# A nanobody against a strand surface of SecA

A leucine lay exposed on the strands of the target, preprotein translocase SecA from Echinimonadaceae, in a nonpolar patch bordered by polar side chains. The sequence used may represent a single domain of the protein.

Target sequence: MKINLCPCGSNLKTKDCCAAIHLSAKLARHPEQLMRARYTAHATKNVAFILASWHPSTRPEDSAAIQQWNDECTWLALNVAQSRKLGSKGLVEFVALYRQGGQLKQHHEVANFKFEKGQWWYVDRTD

Starting nanobody sequence: DVQLVESGGGLVQPGGSLRLSCAASESISGLKILAWYRQGPGEQRELVAVILSNGQIFYADSVKGRFTISRDNAKNMVYLLMSNLRPEDTAVYYCNRSPDSPWGQGTQVTVSS

Computed backbone of the complex, before any changes:
């Protein structure tokens, strides 16, 4: 029987990894963990978590574009190239591989995170 | 700052094989993402094959089952073994670690009878 491992590539069961963070974002103790949870939220079309983990200062006003992108893509893999935590600031560089319209595609991002009000938040991208 | 230099291209008949090489200027053992891209005449550059440091490999549908990506960390090399080549595989082939990194000169593969 195949073990249901987390889509984020941690080799943990989803319930012990990203799904737990979807229920309580405070369980992400490192910005990398939040980034993995946001990837898994895209892969499982959990738009509510994507918005809820977005820092209010940069959060988009509506979810239509996010919903459409999630509907059009099949997510294949996540590779975290680097992750750093410096005090209340975090940086995660990653590549997400996906298929859209039959084509293999790559989303590369250097993502900024901030620790505020007892939890990590996604802020924006630097590239 | 890792430099990646492509080689091994050439003229080959349909159904033939080639092995492309990508030589790195520094150790690749710490590089988490290595990929081959190609750009055909008048086309946009497209992702062909990806190898991740955790061993995962992904191919474009158009080359799956015909191309094999590999890496040799001891030699600082990335390879693309291309088999059963078709005219539509004609392109300049590039290796890179991300689309935002500087591109090399590439290596021309031409499949023609």
């Amino acid at each position: 029987m195949k073990i249901n491992l987390c889509p984020c590539g941690s080799n943990l069961k989803t319930k012990d990894c990203c799904a737990a963070i979807h229920l309580s974002a405070k369980l992400a103790r490192h910005p990398e963990q939040l980034m993995r949870a946001r990837y898994t939220a895209h892969a499982t079309k959990n738009v509510a978590f994507i918005l809820a983990s977005w820092h209010p200062s940069t959060r988009p006003e509506d979810s239509a574009a996010i919903q459409q992108w999630n509907d059009e893509c099949t997510w294949l893999a996540l590779n975290v190239a680097q992750s750093r935590k410096l005090g209340s600031k975090g940086l995660v560089e990653f590549v997400a591989l996906y298929r859209q319209g039959g084509q293999l595609k790559q989303h590369h991002e250097v993502a900024n995170f901030k620790f505020e009000k007892g939890q990590w938040w996604y802020v924006d991208r630097t590239d | 700052d890792v430099q990646l230099v492509e080689s091994g291209g050439g003229l080959v008949q349909p159904g033939g094989s080639l092995r492309l090489s990508c030589a790195a200027s520094e150790s690749i053992s710490g590089l988490k993402i290595l990929a081959w891209y190609r750009q055909g005449p008048g086309e946009q550059r497209e992702l062909v094959a990806v190898i991740l440091s955790n061993g995962q490999i992904f191919y474009a549908d158009s080359v799956k089952g015909r191309f094999t990506i590999s890496r040799d960390n001891a030699k600082n090399m990335v390879y693309l073994l291309m088999s059963n080549l078709r005219p539509e595989d004609t392109a300049v082939y590039y290796c890179n670690r991300s689309p935002d990194s500087p591109w090399g000169q590439g290596t021309q593969v031409t499949v023609s009878s």

All structures and binding effects described here were predicted by computation, and none was measured. Residues are numbered sequentially along each chain, not by an antibody scheme.

In the starting model, the binder's CDR2 residues Val50 and Phe58 met that leucine, target Leu97. CDR1 lay against target Asn79 and Val95, and CDR3 reached target Gln106 and His108. From the binder's framework, Tyr37 hydrogen-bonded to target Gln106, Leu47 rested along target Leu104 to Gln106, and Asp61 formed a salt bridge with target Arg99. Each variant was made from the current lead, meaning the best design up to that point, and compared with it.

## CDR1 and CDR3 across the strands

The first variant combined Ile33 to Leu in CDR1 with Pro99 to Glu in CDR3. Ile33 had touched target Asn79 and Val95, and Pro99 had rested against target Gln106. The sequence containing both mutations was predicted to bind the target more tightly, and it became the current lead. Leu33 kept the contact with Val95, while Glu99 stayed against Gln106. Leucine may have fitted the nonpolar surface better, or glutamate may have suited the loop and its polar neighbour, but neither mutation was tested alone.

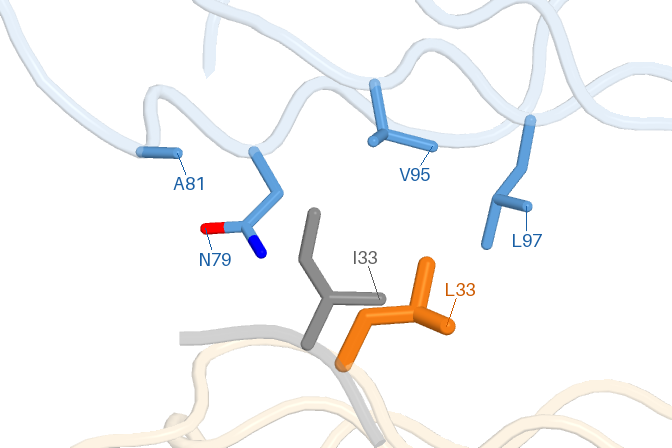
Binder Ile33 to Leu near target Asn79, Ala81, Val95 and Leu97, with the old side chain gray, the new one orange and target residues blue. Dashes in these pictures mark polar contacts in a single prediction; the description keeps to bonds found in a majority of the models.

Binder Lys32 to Gln removed the charge from a side chain that lay against target Asn79. Introducing it into the binder left the predicted affinity essentially unchanged, and the mutation was not kept. Gln32 touched target Ala81 instead, apparently trading one modest contact for another.

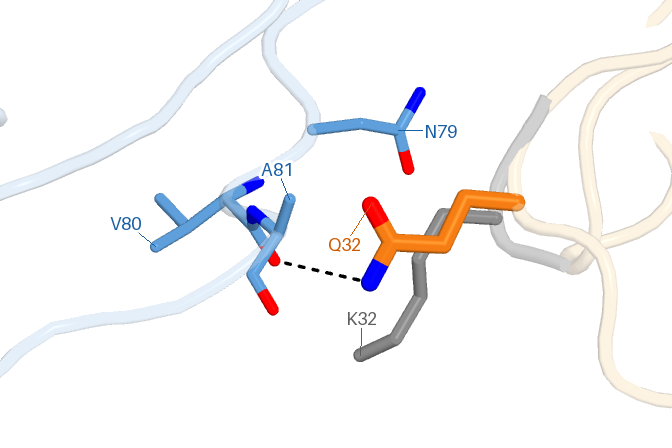
Binder Lys32 to Gln beside target Asn79, Val80 and Ala81.

Binder Lys32 to His put a ring in place of the same lysine next to target Asn79. As far as modelled binding went, this mutation was about neutral, and the current lead retained lysine. His32 reached both Asn79 and Ala81 of the target. The broader contact brought no clear benefit, suggesting that this position contributed little.

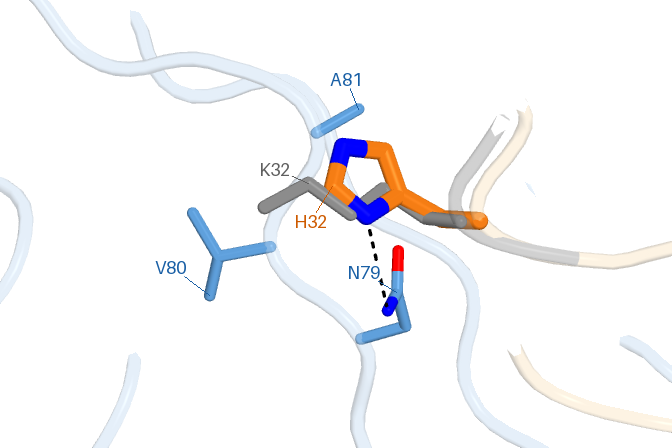
Binder Lys32 to His beside target Asn79, Val80 and Ala81.

## CDR2 and the surface around target Leu97

Binder Val50 to Thr exchanged a methyl group for a hydroxyl on a side chain touching target Leu97. The mutation was a large loss for predicted binding, and Val50 stayed. The variant could not be placed reliably on the target, so its contacts were unknown. Because threonine and valine are nearly the same shape, polarity was the likely cause: a hydroxyl buried against leucine gives up water and gains no hydrogen bond from that side chain.

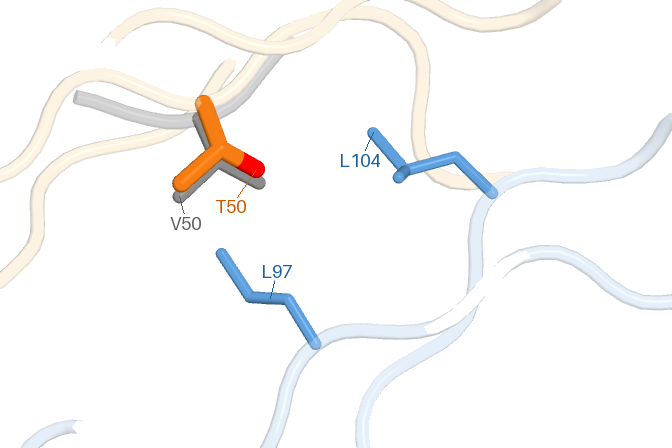
Binder Val50 to Thr with target Leu97 and Leu104.

The next variant paired Leu52 to Ser with Phe58 to Tyr. Binder Leu52 had only grazed target Ala77 and Leu97, whereas Phe58 had nestled among target Leu76, Ala77, Leu97 and Leu104. The sequence containing this pair was predicted to bind far more loosely and was set aside. No dependable bound arrangement emerged. Both mutations brought hydroxyls toward a nonpolar surface, and this variant alone could not distinguish their effects.

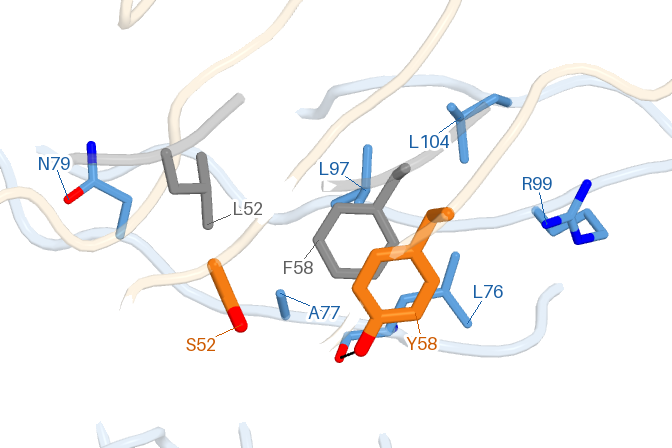
Binder Phe58 to Tyr and Leu52 to Ser with target Leu76, Ala77, Asn79, Leu97, Arg99 and Leu104.

Binder Phe58 to Ile came with Tyr59 to Leu. The Phe58 ring had covered the target's leucine cluster, and Tyr59 had hydrogen-bonded through its backbone to target Arg99. Introducing the two mutations sharply decreased the computed affinity, so neither was carried forward. The binder's position became uncertain. A smaller, branched isoleucine probably could not span the surface that the ring had covered, although Leu59 may also have contributed.

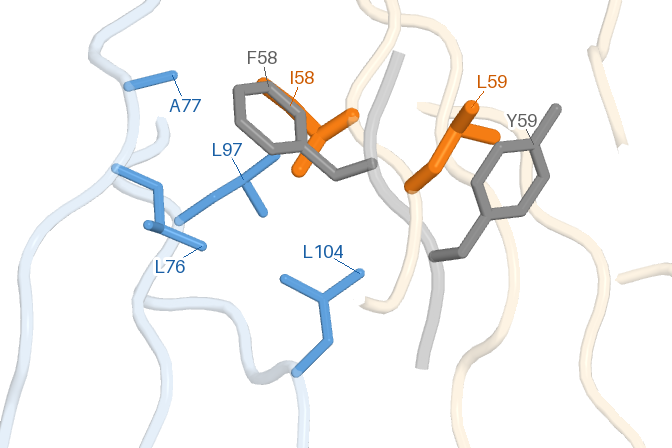
Binder Phe58 to Ile and Tyr59 to Leu with target Leu76, Ala77, Leu97 and Leu104.

Binder Tyr59 to Ser, made alone, shortened the residue whose backbone bonded to target Arg99. For predicted binding, the mutation was roughly neutral, and the current lead stood. Ser59 made the same hydrogen bond, as a backbone interaction needs no particular side chain. This tolerance pointed toward Ile58 as the likelier problem in the preceding variant.

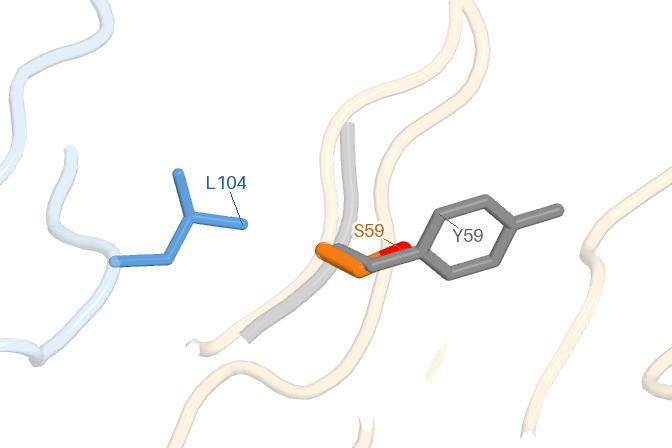
Binder Tyr59 to Ser near target Leu104.

Binder Gln56 to Arg placed a longer, positive side chain where glutamine had brushed target Ala77. The mutation was computed to be about binding-neutral and was not adopted. Arg56 formed a hydrogen bond to the backbone of target Leu76. Competition from water and the cost of ordering a flexible side chain may have cancelled the value of that bond.

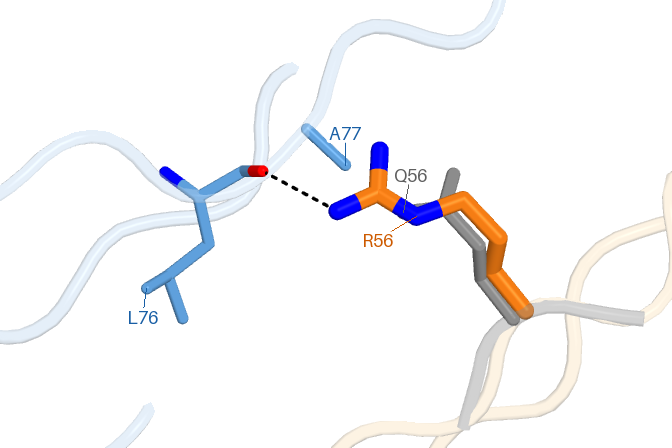
Binder Gln56 to Arg beside target Leu76 and Ala77.

Binder Leu52 to Ser was then combined with Tyr59 to Trp. The leucine had made glancing contact with target Ala77 and Leu97, and the tyrosine backbone had bonded to target Arg99. The sequence containing these mutations was expected to bind much more loosely, and it was dropped. Modelling gave no trustworthy placement. Tryptophan's bulk could have interfered, but Ser52 had now appeared in two large losses. Leu52 perhaps supported the loop or sheltered neighbouring contacts, since its own light touch on the target explained little.

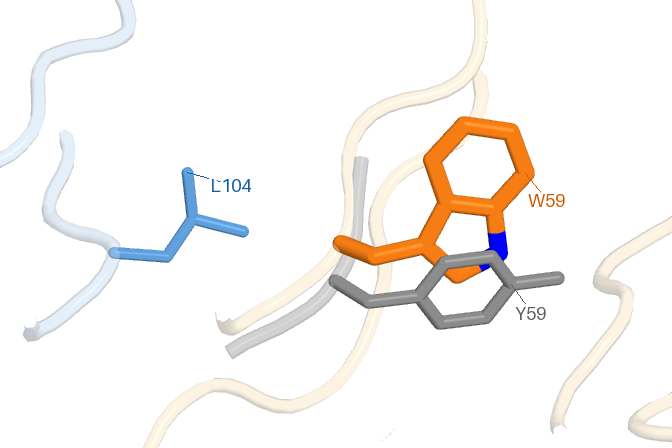
Binder Tyr59 to Trp near target Leu104.

Binder Phe58 to Tyr, this time alone, added a hydroxyl to the ring lying on target Leu76, Ala77, Leu97 and Leu104. Introducing it left the modelled affinity about the same, and the current lead kept phenylalanine. Tyr58 preserved those contacts and added a hydrogen bond to the backbone of target Leu76. The shared ring seemed to be what mattered. The earlier loss with Ser52 and Tyr58 together therefore most likely came from Ser52.

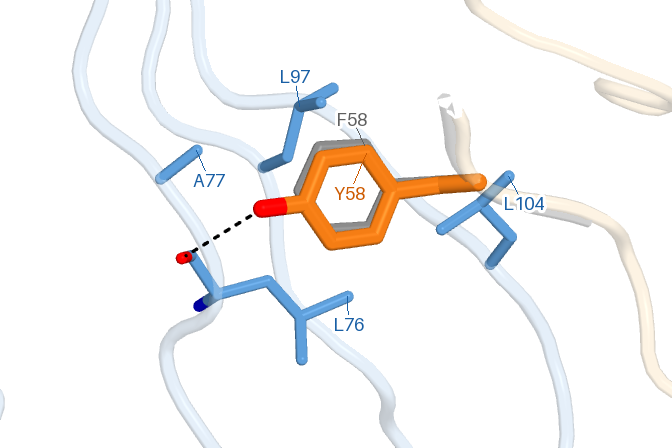
Binder Phe58 to Tyr among target Leu76, Ala77, Leu97 and Leu104.

Binder Phe58 to Trp was joined by Ser98 to Val in CDR3. Phe58 had sat on the leucine cluster, while Ser98 had just reached target Gln106. As far as predicted binding went, the combination was strongly detrimental and was discarded. Its contacts could not be assigned with confidence. The larger indole may not have fitted where a six-membered ring did, but an effect of Val98 could not be excluded.

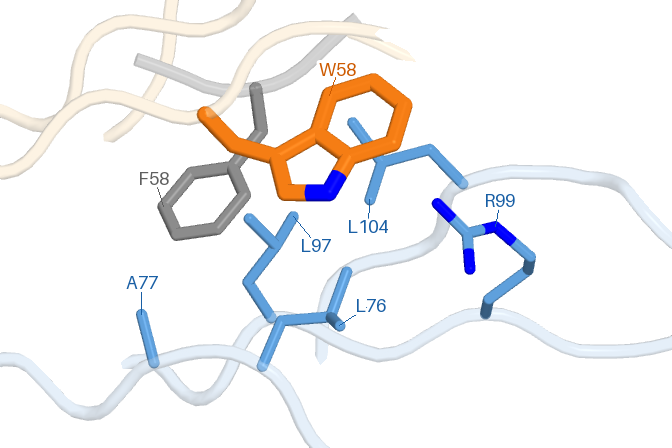
Binder Phe58 to Trp with target Leu76, Ala77, Leu97, Arg99 and Leu104.

Binder Phe58 to Asp and Tyr59 to Ser replaced both the ring on the target's leucines and its neighbour bonded to target Arg99. The pair was a large loss for computed binding, leaving the current lead in place. No convincing complex was obtained. Since Ser59 alone had been tolerated, Asp58 was the probable cause, presumably because it removed the ring and set a charge against nonpolar side chains.

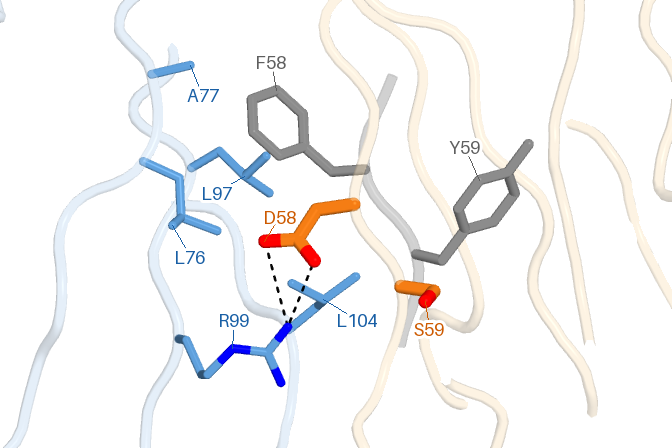
Binder Phe58 to Asp and Tyr59 to Ser with target Leu76, Ala77, Leu97, Arg99 and Leu104.

## Where CDR1 meets CDR2

Another variant carried Lys32 to Met and Val50 to Asp. Binder Lys32 had contacted target Asn79, and Val50 had contacted target Leu97. The sequence containing both was predicted to bind far more loosely and was not pursued. It had no well-defined position on the target. Position 32 had accepted other side chains, whereas even threonine had been costly at position 50, so a carboxylate facing Leu97 was the more plausible explanation.

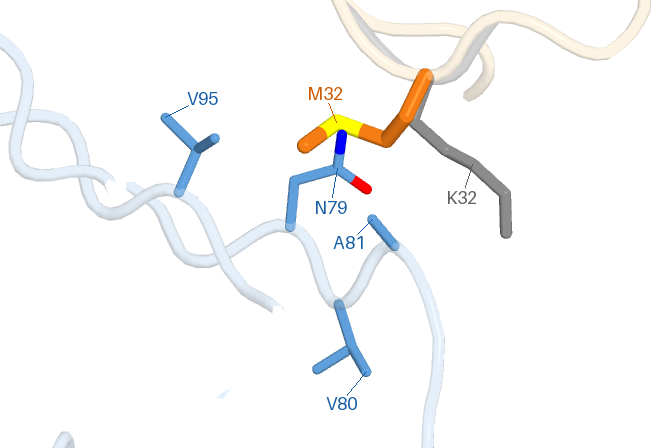
Binder Lys32 to Met near target Asn79, Val80, Ala81 and Val95, with the variant laid onto the earlier design's pose.

Binder Leu33 to Val and Leu52 to Val shortened two side chains while keeping them nonpolar. Leu33 had leaned on target Val95, and Leu52 had skimmed target Ala77 and Leu97. Introducing the valines decreased the predicted affinity, and both leucines stayed. Val33 touched target Asn79 instead of Val95, Val52 lightly met target Asn79 and Leu97, and binder Glu99 lost its contact with target Gln106. Shorter reach may have loosened the fit, although the cost could not be assigned to either mutation.

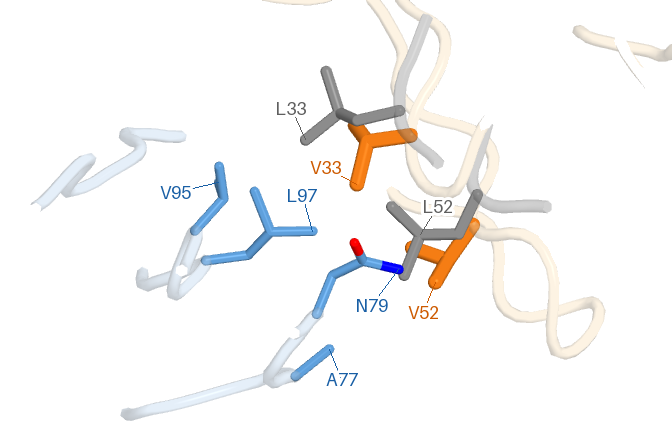
Binder Leu33 to Val and Leu52 to Val with target Ala77, Asn79, Val95 and Leu97.

## Around target Val95, Gln106 and His108

Binder Ser98 to His enlarged a CDR3 residue that had made only faint contact with target Gln106. For predicted binding, the mutation was strongly beneficial, and this variant became the current lead. His98 lay against target Val95 and His108 and hydrogen-bonded to the latter. Binder Tyr37 and Leu47 also gained close contact with target Gln106, while Lys32 left target Asn79. The imidazole probably filled space that serine could not, offering a flat surface to the valine and a polar partner to the target histidine.

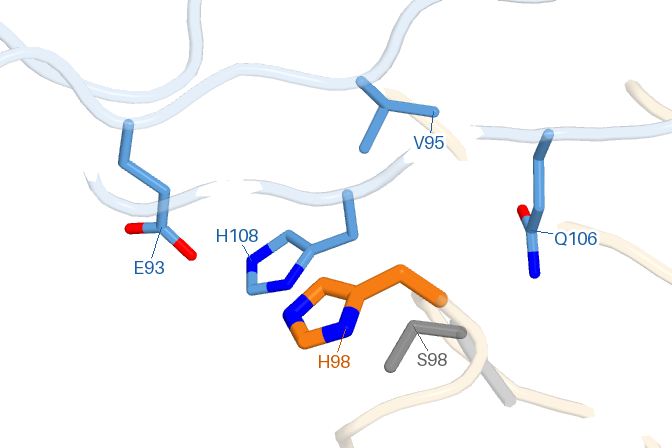
Binder Ser98 to His with target Glu93, Val95, Gln106 and His108.

Binder Leu33 to Arg changed a residue that, in the current lead, touched target Asn79, Val95 and Leu97. The mutation was a large loss for modelled binding and was not kept. Arg33 still met Val95 and formed a hydrogen bond to target Gln106, and binder Lys32 returned to Asn79, but position 33 no longer contacted Asn79 or Leu97. The new bond probably could not repay the lost packing and the cost of holding a charge over the nonpolar patch.

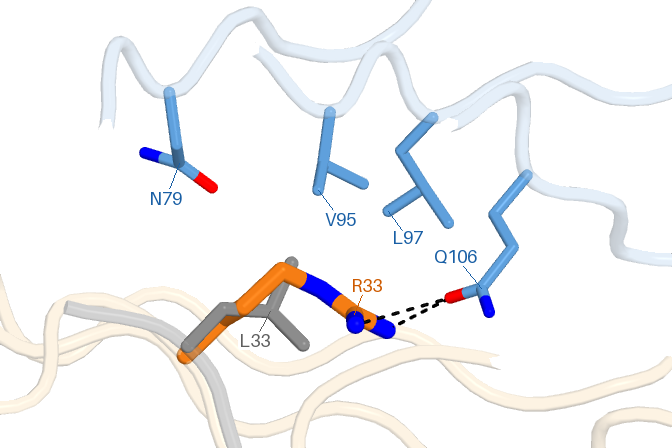
Binder Leu33 to Arg with target Asn79, Val95, Leu97 and Gln106.

## The interface as a whole

The best design carried Ile33 to Leu, Ser98 to His and Pro99 to Glu. It was predicted to bind far more tightly than the starting nanobody, with moderate confidence in the modelled interface.

Final nanobody sequence: DVQLVESGGGLVQPGGSLRLSCAASESISGLKLLAWYRQGPGEQRELVAVILSNGQIFYADSVKGRFTISRDNAKNMVYLLMSNLRPEDTAVYYCNRHEDSPWGQGTQVTVSS

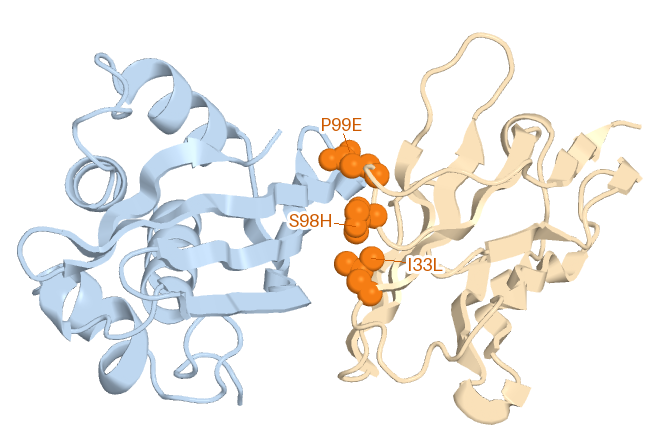
The final complex, with the target pale blue, the binder pale orange and the side chains that differ from the start as orange spheres.

The predictions favored a nonpolar centre over target Val95, Leu97 and the neighbouring leucines. On the binder, that meant leucine at 33 and 52, valine at 50, and phenylalanine or tyrosine at 58. Beside this centre they favored histidine at 98, which combined packing with a hydrogen bond to target His108.

In the final model, binder Tyr37, Leu47 and Glu99 gathered around target Gln106, binder Asp100 engaged target His108, and binder Asp61 paired with target Arg99 despite the nearby positive charge of binder Lys64. None of these was varied alone, so their individual worth remained unknown. Binder positions 32, 56 and 59 tolerated the single mutations tried, without clear gain.

The predictions disfavored polar or charged residues at binder position 50, arginine at 33, serine at 52 and aspartate at 58. Less certainly, because the mutations came in pairs, they also disfavored isoleucine or tryptophan at 58 and shortening both leucines to valine. An added hydrogen bond was not enough by itself to improve predicted binding: the favored design kept the nonpolar patch covered and added close contact at its border.